Client: The target is a DUF6455 domain-containing protein from Pseudooceanicola, possibly just one domain of it: MRTLGDTNTHVFLLKRMARATGADLSPMEEAAWSAAVTRCRSCACPGLCEAKLETAERTGDGMSEAPGFCENRDLLRSLRP

The starting antibody Fv, with heavy (HC) and light (LC) chains each numbered sequentially, is: VH: EVQLVQSGAEVKKPGASVKVSCKASGYTFTNFAIHWVRQAPGQGLEWMGRINAQNGVTNYAQKFQGRVTMTRDTSISTAYMELSRLRSDDTAVYYCARSPGGYWGQGTLVTVSS VL: QSVLTQPPSVSEAPRQRVTISCSGSSSNIGGDDLHWYQQLPGKAPKLLIYYVSDRPAGVSDRFSGSKSGTSASLAISGLQSEDEADYYCAALDDSLDVYVFGGGTKLTVL

Here is the predicted structure of the unmutated complex.
């Protein structure tokens, strides 16, 4: 039985992914925000997500786009300037 | 839109130095490293190094260690690559890129001839 | 002498499929931070595939990437004359935190 990930953990991962991909989360309204966090909490591979974020942050490279496994990939793409 | 605009072409003599600029716009400059990649005529892409735009930490390809210096000025969102002790086989187009390959500058031709 | 090995050239007829290989090691291709670039004649390189198999917005699904062990592959289906270009693989070497490039592959559409 798969349970949703911790809310605070996934809020943080979503914010890190937004920063790494250059997405601006500030215009998101509450419903869109809640949906995005829920998609992130349902992720099957949060450990892989964290590993890729650590590499992007350590090197300073960021990411061209979110990885394909990220269920918020389309959202983050749409929120880039 | 994200743009990287590089300084113009240069002609140099062997032994001189060249400094190429790369001005970024359309994003938060300090969030993404700037990479430098060169391409000699008829040859492939060659990675030279990167600079972390937030803290200025650099990582250079071994081939260029000791001859290349990468810097940035966060106040004008600009990265620089300086290559010293130029020789004829340094003739190439020099590109800056944000993230490994996502957005590229237009390239700067540096010609080294006597 | 490139760290990643690509064939120097490949060719295929229009509307057919071609693959371009890229061989490396566990410290570079093994780490999944592997990307493909297209360079049209006279142009700067363009990101085509990132993280082995992911496509950026605007890249046709005719382009696909995969890997097995320390070998990666770019596939292009439905070949068009506009696909004539040089193609490069590149990867982060996790042990050194440097990027390494393949030597490039010239694609000719016959």
């Amino acid at each position: 039985m798969r349970t949703l990930g911790d809310t605070n953990t996934h809020v943080f991962l979503l914010k890190r992914m937004a920063r790494a991909t250059g997405a601006d989360l500030s215009p998101m309204e509450e419903a869109a925000w809640s949906a995005a966090v829920t998609r992130c909490r349902s992720c099957a591979c949060p450990g892989l997500c964290e590993a890729k974020l650590e590499t992007a942050e350590r090197t300073g490279d960021g990411m061209s786009e979110a990885p394909g496994f990220c269920e918020n990939r389309d959202l983050l793409r749409s929120l880039r300037p | 839109e994200v743009q990287l605009v590089q300084s113009g072409a240069e002609v140099k003599k062997p032994g001189a130095s060249v400094k190429v600029s790369c001005k970024a716009s359309g994003y938060t400059f300090t969030n993404f490293a700037i990479h430098w990649v060169r391409q000699a005529p008829g040859q492939g892409l060659e990675w030279m190094g990167r600079i972390n735009a937030q803290n200025g930490v650099t990582n250079y390809a071994q081939k260029f260690q000791g001859r290349v210096t990468m810097t940035r000025d966060t106040s004008i969102s600009t990265a620089y690559m300086e290559l010293s002790r130029l020789r004829s086989d340094d003739t190439a187009v020099y590109y800056c890129a944000r993230s490994p390959g996502g957005y590229w500058g237009q390239g700067t031709l540096v010609t080294v001839s006597s | 002498q490139s760290v990643l090995t690509q064939p120097p050239s490949v060719s295929e007829a229009p509307r057919q499929r071609v693959t371009i290989s890229c061989s490396g090691s566990s410290s570079n291709i093994g780490g999944d931070d592997l990307h493909w670039y297209q360079q049209l004649p006279g142009k700067a390189p363009k990101l085509l595939i990132y993280y082995v198999s992911d496509r950026p917005a605007g890249v046709s699904d005719r382009f696909s990437g995969s890997k097995s062990g320390t070998s990666a592959s770019l596939a292009i289906s439905g070949l068009q004359s506009e696909d004539e270009a040089d193609y490069y693989c590149a990867a982060l070497d996790d042990s050194l935190d440097v990027y390494v490039f393949g030597g490039g592959t010239k694609l000719t559409v016959l």

Consultant: Every structure and binding effect here is a model prediction, not an experimental finding.

Client: What happens with HC Gln54→Glu and LC Tyr99→Trp together?

Consultant: Predicted binding is stronger, and this design becomes the template. In CDR-H2, Gln54 only grazes target Arg19, whereas the negatively charged Glu forms a salt bridge with it. In CDR-L3, Trp99 turns a marginal contact with target Asp61 into a hydrogen bond. LC Asp32 also gains a salt bridge to target Lys52. Either mutation could be responsible for the improvement.

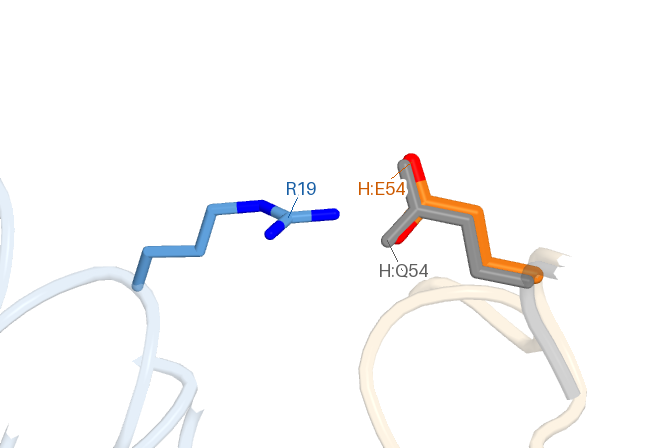
HC Gln54→Glu beside target Arg19, with the old side chain gray, the new one orange and the target blue. Dashes in these pictures mark polar contacts in a single prediction; the text goes by what most predictions agree on, which may be fewer bonds.

Client: And HC Glu54→Tyr with LC Asp32→Tyr?

Consultant: The pair is predicted to be strongly deleterious. In the template, HC Glu54 and CDR-L1's Asp32 form salt bridges with target Arg19 and Lys52. Tyrosine has no charge to offer either partner, which may explain why no reliable binding pose emerges.

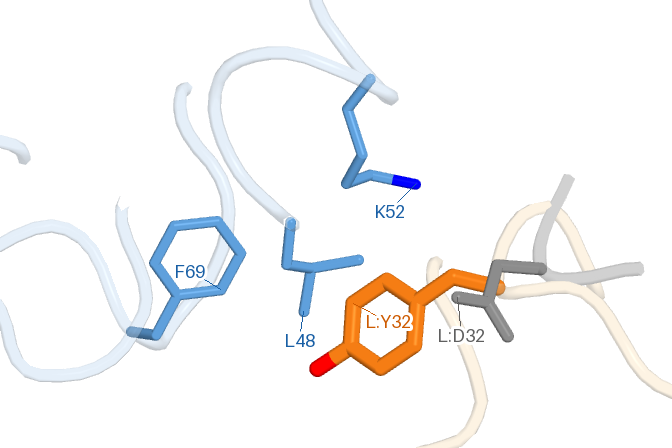
LC Asp32→Tyr with target Leu48, Lys52 and Phe69.

Client: What about the next residue in CDR-L1, LC Asp33→Tyr?

Consultant: Predicted binding is weaker. Asp33 hardly reaches target Thr55, while Tyr lies against target Lys52 and Thr55 and hydrogen-bonds to Thr55 and the Ala51 backbone. However, LC Asp32 loses its salt bridge to Lys52, and HC Arg50 loses its packing on target Asp61. The new contacts seem to be worth less than those lost.

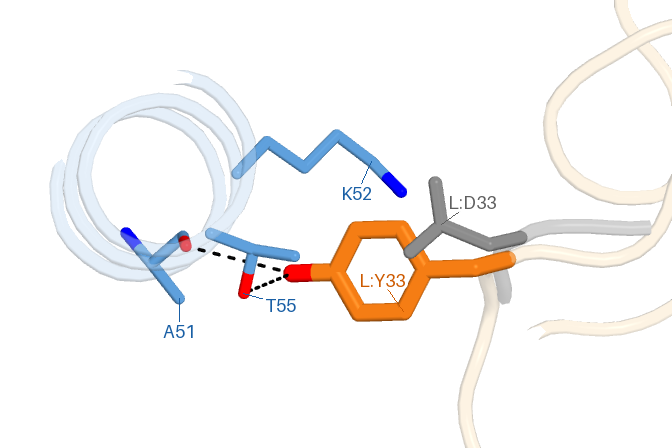
LC Asp33→Tyr with target Ala51, Lys52 and Thr55.

Client: How does HC Phe32→Tyr fare?

Consultant: Predicted binding is much weaker, and the complex cannot be placed with confidence. This CDR-H1 ring rests on target Ala20, Thr21, Gly22 and Gly62. Such small residues let a ring come close to the backbone, so there may be no room for an added hydroxyl.

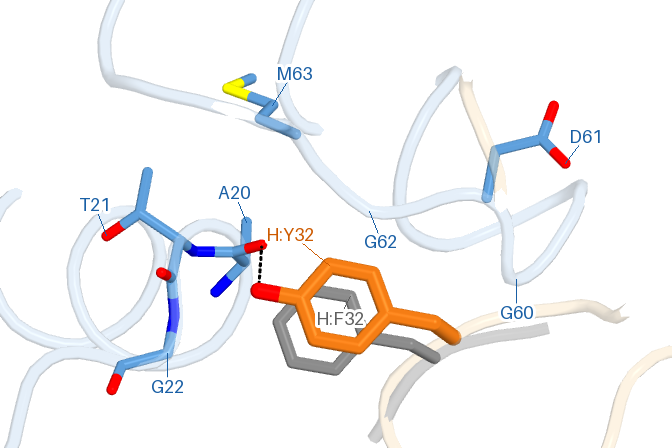
HC Phe32→Tyr with target Ala20, Thr21, Gly22 and Gly62.

Client: And LC Asp97→Glu, in CDR-L3?

Consultant: It is predicted to be strongly deleterious. Asp97 forms a salt bridge with target Arg58. Glu keeps the charge, yet yields no dependable pose, suggesting that one extra methylene puts the carboxylate in the wrong place.

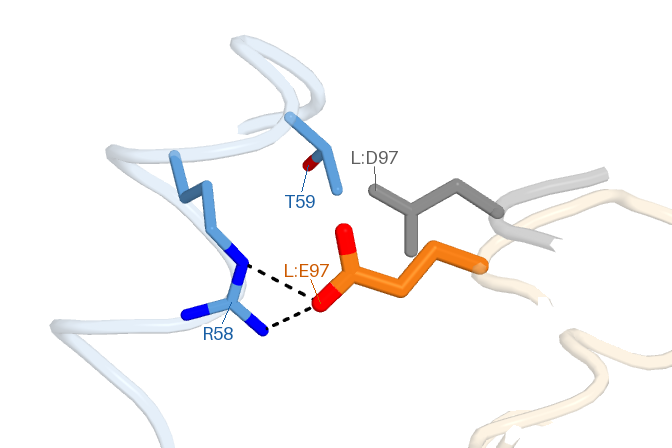
LC Asp97→Glu with target Arg58 and Thr59.

Client: What does HC Gly26→Asp do?

Consultant: It is predicted to be neutral, so the template stays. At this CDR-H1 position, both Gly and Asp merely brush the target's last residue, Pro81, which offers no side-chain partner for a charge. HC Arg50 stops packing on target Asp61, at no evident cost.

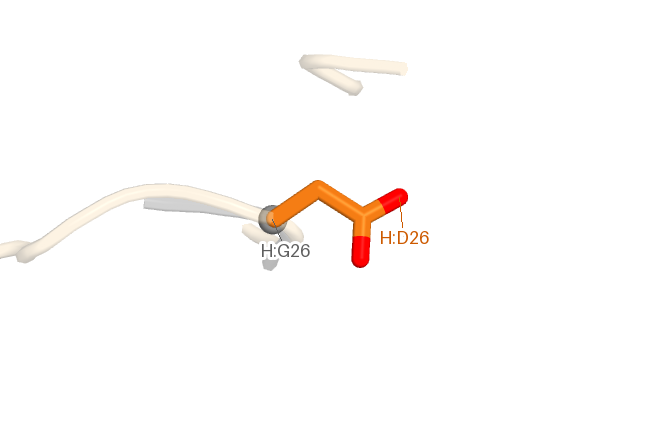
HC Gly26→Asp, with no target residue near enough to draw.

Client: How about LC Asp54→Ser, in CDR-L2?

Consultant: Predicted binding is far weaker, with no trustworthy pose. Asp54 hydrogen-bonds to the backbone of target Gly68. Serine can also form hydrogen bonds, but it is shorter and uncharged, and probably cannot reproduce this one.

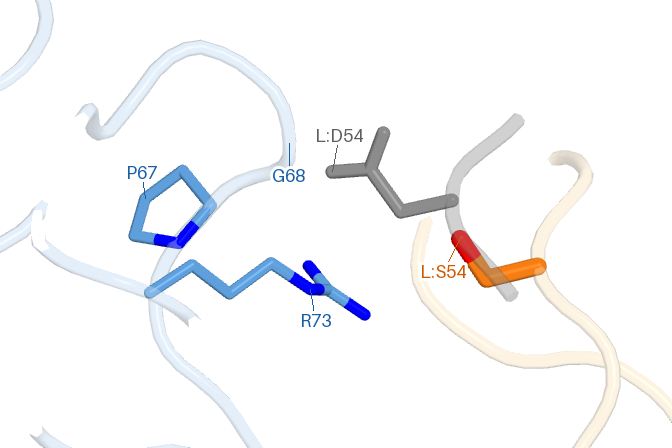
LC Asp54→Ser with target Pro67, Gly68 and Arg73.

Client: And LC Asp32→Val combined with LC Asp54→Leu?

Consultant: This combination is predicted to be highly deleterious, and the binding mode is uncertain. Hydrophobic side chains can supply neither the salt bridge to target Lys52 nor the hydrogen bond to target Gly68. Since replacing Asp54 alone is already costly, this says little about Asp32 itself.

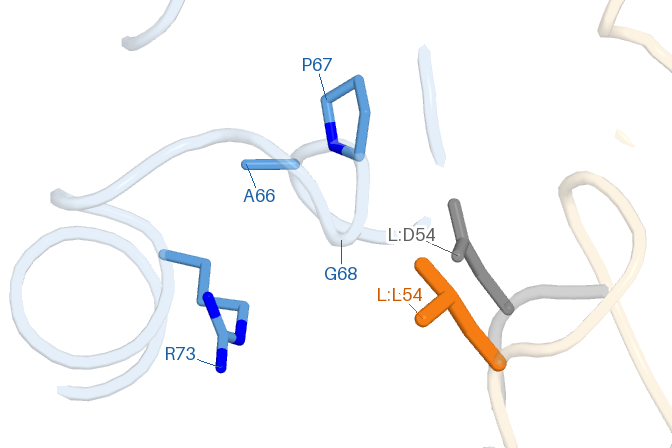
LC Asp54→Leu with target Ala66, Pro67, Gly68 and Arg73.

Client: What is the result of HC Gly26→Val?

Consultant: The mutation is predicted to be beneficial and joins the template. Val packs against target Pro81, which Gly and Asp only skim. A nonpolar side chain plausibly suits the proline ring, enough to offset HC Arg98 now sitting near the like-charged target Arg80.

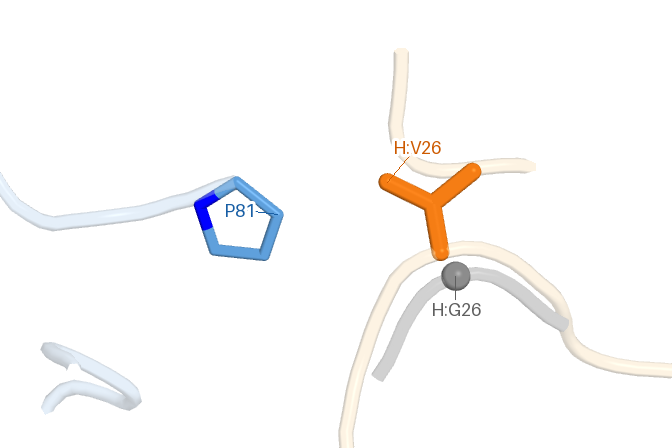
HC Gly26→Val with target Pro81.

Client: In CDR-H3, what about HC Ser99→Arg with HC Gly101→Ser?

Consultant: Predicted binding is weaker. Ser99 lightly touches target Asp61, Met63 and Ser64, while Arg packs on Asp61 without forming a salt bridge. Ser101 just reaches target Ser64, where Gly has no steady contact. Meanwhile, HC Arg50 loses its salt bridge and packing with Asp61, and HC Phe32 loses target Thr21. The added bulk may disturb these neighbors.

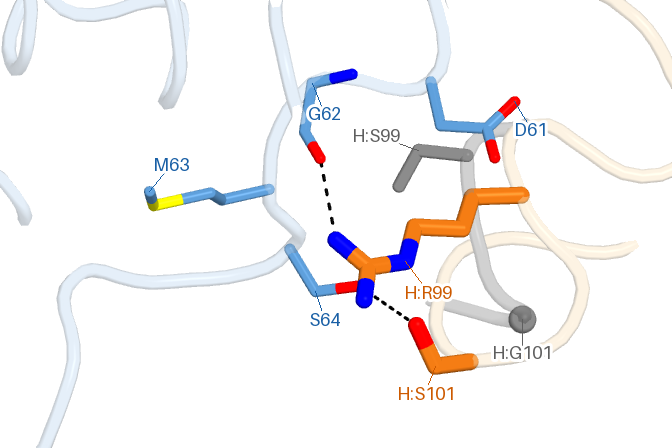
HC Ser99→Arg and HC Gly101→Ser with target Asp61, Gly62, Met63 and Ser64.

Client: And LC Asp94→Glu?

Consultant: Predicted binding is essentially unchanged, and the mutation is not kept. Neither acid at this CDR-L3 position makes steady contact with the target, which is probably why length matters less here than at LC Asp97. Some CDR-H3 contacts rearrange without net effect.

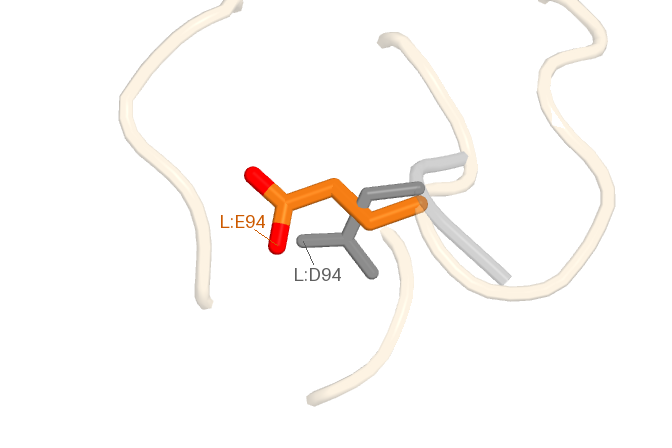
LC Asp94→Glu, with no target residue within drawing range.

Client: What does LC Tyr50→Met do, in the framework?

Consultant: It makes predicted binding much weaker. Tyr50 packs on target Glu65 and Ala66 and hydrogen-bonds to the Ala66 backbone. Met keeps only the Glu65 contact. A flexible side chain seems a poor substitute for a flat ring on this loop, even though HC Ser99 gains a hydrogen bond to target Asp61.

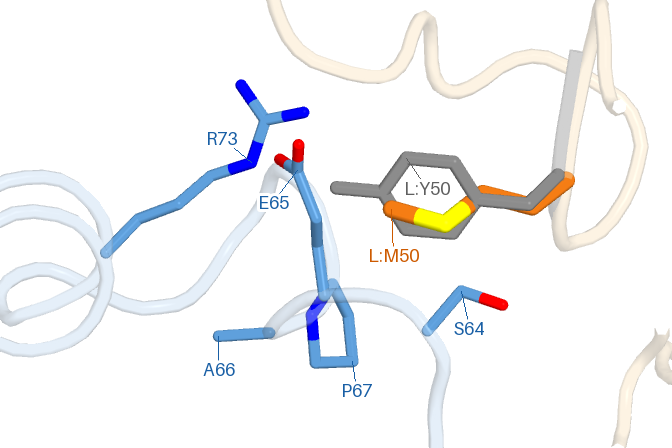
LC Tyr50→Met with target Ser64, Glu65, Ala66, Pro67 and Arg73.

Client: How does HC Ser99→Ile fare?

Consultant: Predicted binding is stronger, making this the new template. Ile only grazes target Asp61, so its own contacts do not explain the gain. The effect may be indirect: LC Tyr50 now packs on target Ser64, and HC Arg98 no longer sits close to target Arg80, although HC Pro100 loses its packing on Asp61.

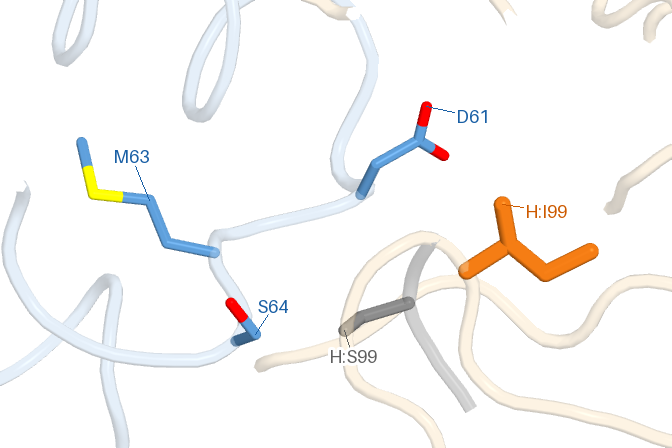
HC Ser99→Ile with target Asp61, Met63 and Ser64.

Client: And HC Ile99→Arg with HC Gly101→Thr?

Consultant: Together they are predicted to be strongly deleterious. Both replace faint contacts with closer ones: Arg99 packs on target Asp61 and Gly62 and hydrogen-bonds to the Gly62 backbone, while Thr101 hydrogen-bonds to target Ser64. But LC Tyr50 loses its packing on target Ser64 and Ala66, and LC Tyr51 on target Met63. A bulkier CDR-H3 may pry this loop away from the LC, though the two mutations cannot be judged separately.

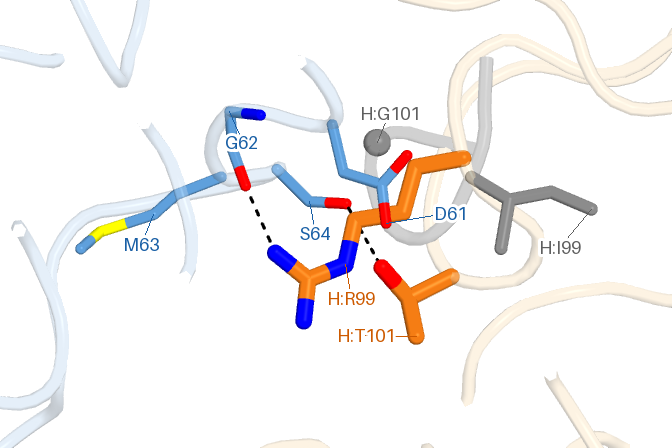
HC Ile99→Arg and HC Gly101→Thr with target Asp61, Gly62, Met63 and Ser64.

Client: What about HC Phe32→Ser?

Consultant: Predicted binding is far weaker. Ser gives up the ring's packing on target Ala20, Thr21, Gly22 and Gly62, leaving only glancing contact with Gly60 and Gly62. The contacts from HC Val26 to target Pro81 and from LC Asp32 to target Lys52 also disappear. Taken with the Tyr result, this suggests a site closely fitted to Phe.

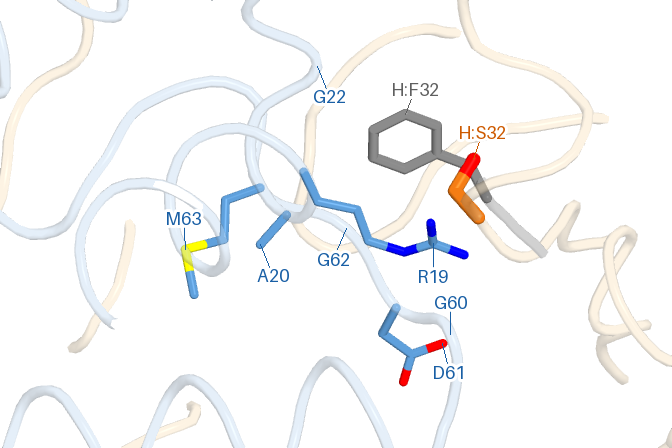
HC Phe32→Ser with target Ala20, Gly22, Gly60 and Gly62.

Client: And LC Asp54→Ile with LC Arg55→His?

Consultant: This CDR-L2 pair is predicted to be highly deleterious. Ile54 loses the hydrogen bond to target Gly68, and His55 lacks the one that the Arg55 backbone makes to target Arg73. Both barely meet the target. LC Tyr50 also loses its hydrogen bonds to target Ala66 and Arg73, while gaining one to Glu65. Losing Asp54 could be enough to account for the result.

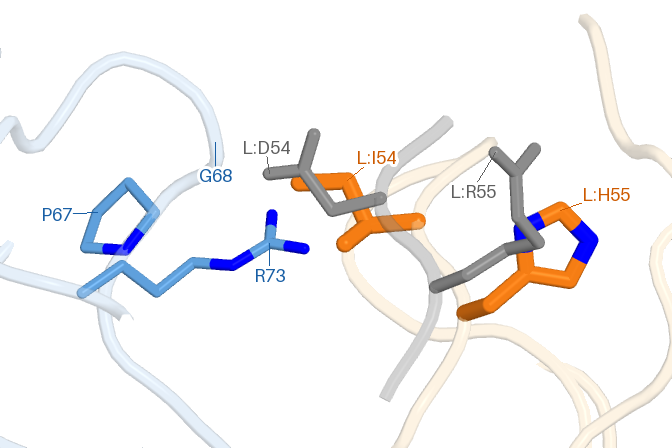
LC Asp54→Ile and LC Arg55→His with target Pro67, Gly68 and Arg73.

Client: What happens with HC Thr30→Ile and LC Tyr50→Phe?

Consultant: The pair is predicted to be neutral and is not carried forward. In CDR-H1, Ile30 loses Thr's faint contact with target Arg19. Phe50 still packs on target Ser64 and Glu65, but loses the Ala66 packing and the hydrogen bonds to Ala66 and Arg73. Compared with Met, this suggests the ring matters more than the hydroxyl, although Ile30 could be masking a cost.

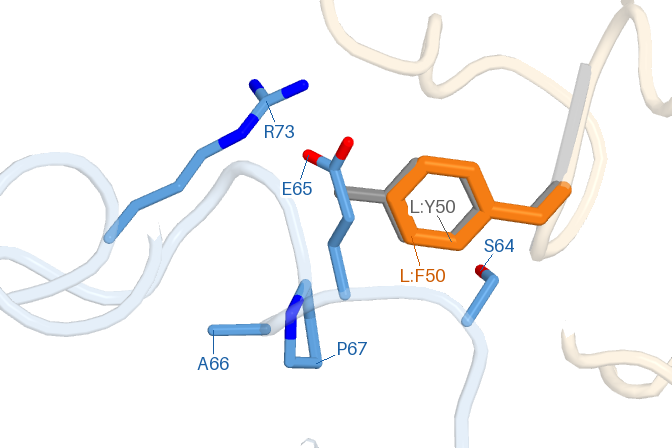
LC Tyr50→Phe with target Ser64, Glu65, Ala66, Pro67 and Arg73.

Client: Which design is best overall?

Consultant: The one combining HC Gly26→Val, HC Gln54→Glu, HC Ser99→Ile and LC Tyr99→Trp. Its interface is modelled with confidence, and its predicted binding is much stronger than the starting design's.

Its sequence is: VH: EVQLVQSGAEVKKPGASVKVSCKASVYTFTNFAIHWVRQAPGQGLEWMGRINAENGVTNYAQKFQGRVTMTRDTSISTAYMELSRLRSDDTAVYYCARIPGGYWGQGTLVTVSS VL: QSVLTQPPSVSEAPRQRVTISCSGSSSNIGGDDLHWYQQLPGKAPKLLIYYVSDRPAGVSDRFSGSKSGTSASLAISGLQSEDEADYYCAALDDSLDVWVFGGGTKLTVL

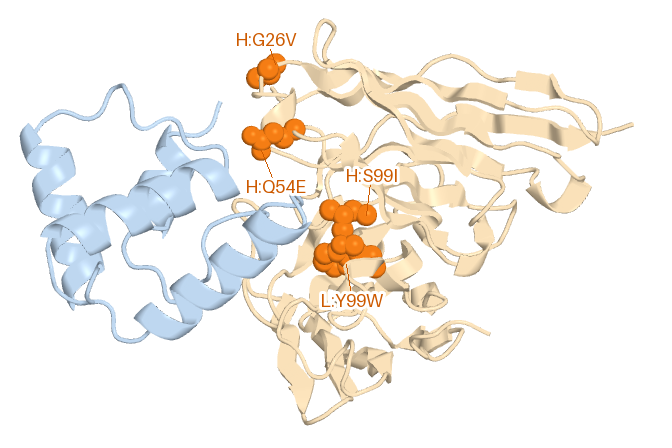
The final complex, with the target pale blue, the binder pale orange and side chains that differ from the start as orange spheres.

Client: So what does this target want from a binder?

Consultant: The predictions favor acids facing its basic residues: HC Glu54 at Arg19, LC Asp32 at Lys52 and LC Asp97 at Arg58. The first two are only changed alongside other mutations, so their individual worth is less certain. LC Asp54 is favored at the target's Gly68 backbone, and target Asp61 is held by HC His35, HC Arg50 and LC Trp99.

For packing, they favor HC Phe32 on the small residues around target Gly22 and Gly62, an aromatic ring at LC 50 along target Ser64 and Glu65, and nonpolar HC Val26 on target Pro81. Ile is favored at HC 99, perhaps for indirect reasons.

They disfavor Tyr or Ser at HC 32, Met at LC 50, lengthening LC Asp97 and replacing LC Asp54. They also disfavor Tyr at LC 33, and Arg at HC 99 paired with a larger residue at HC 101, both of which gain contacts locally while losing established ones nearby.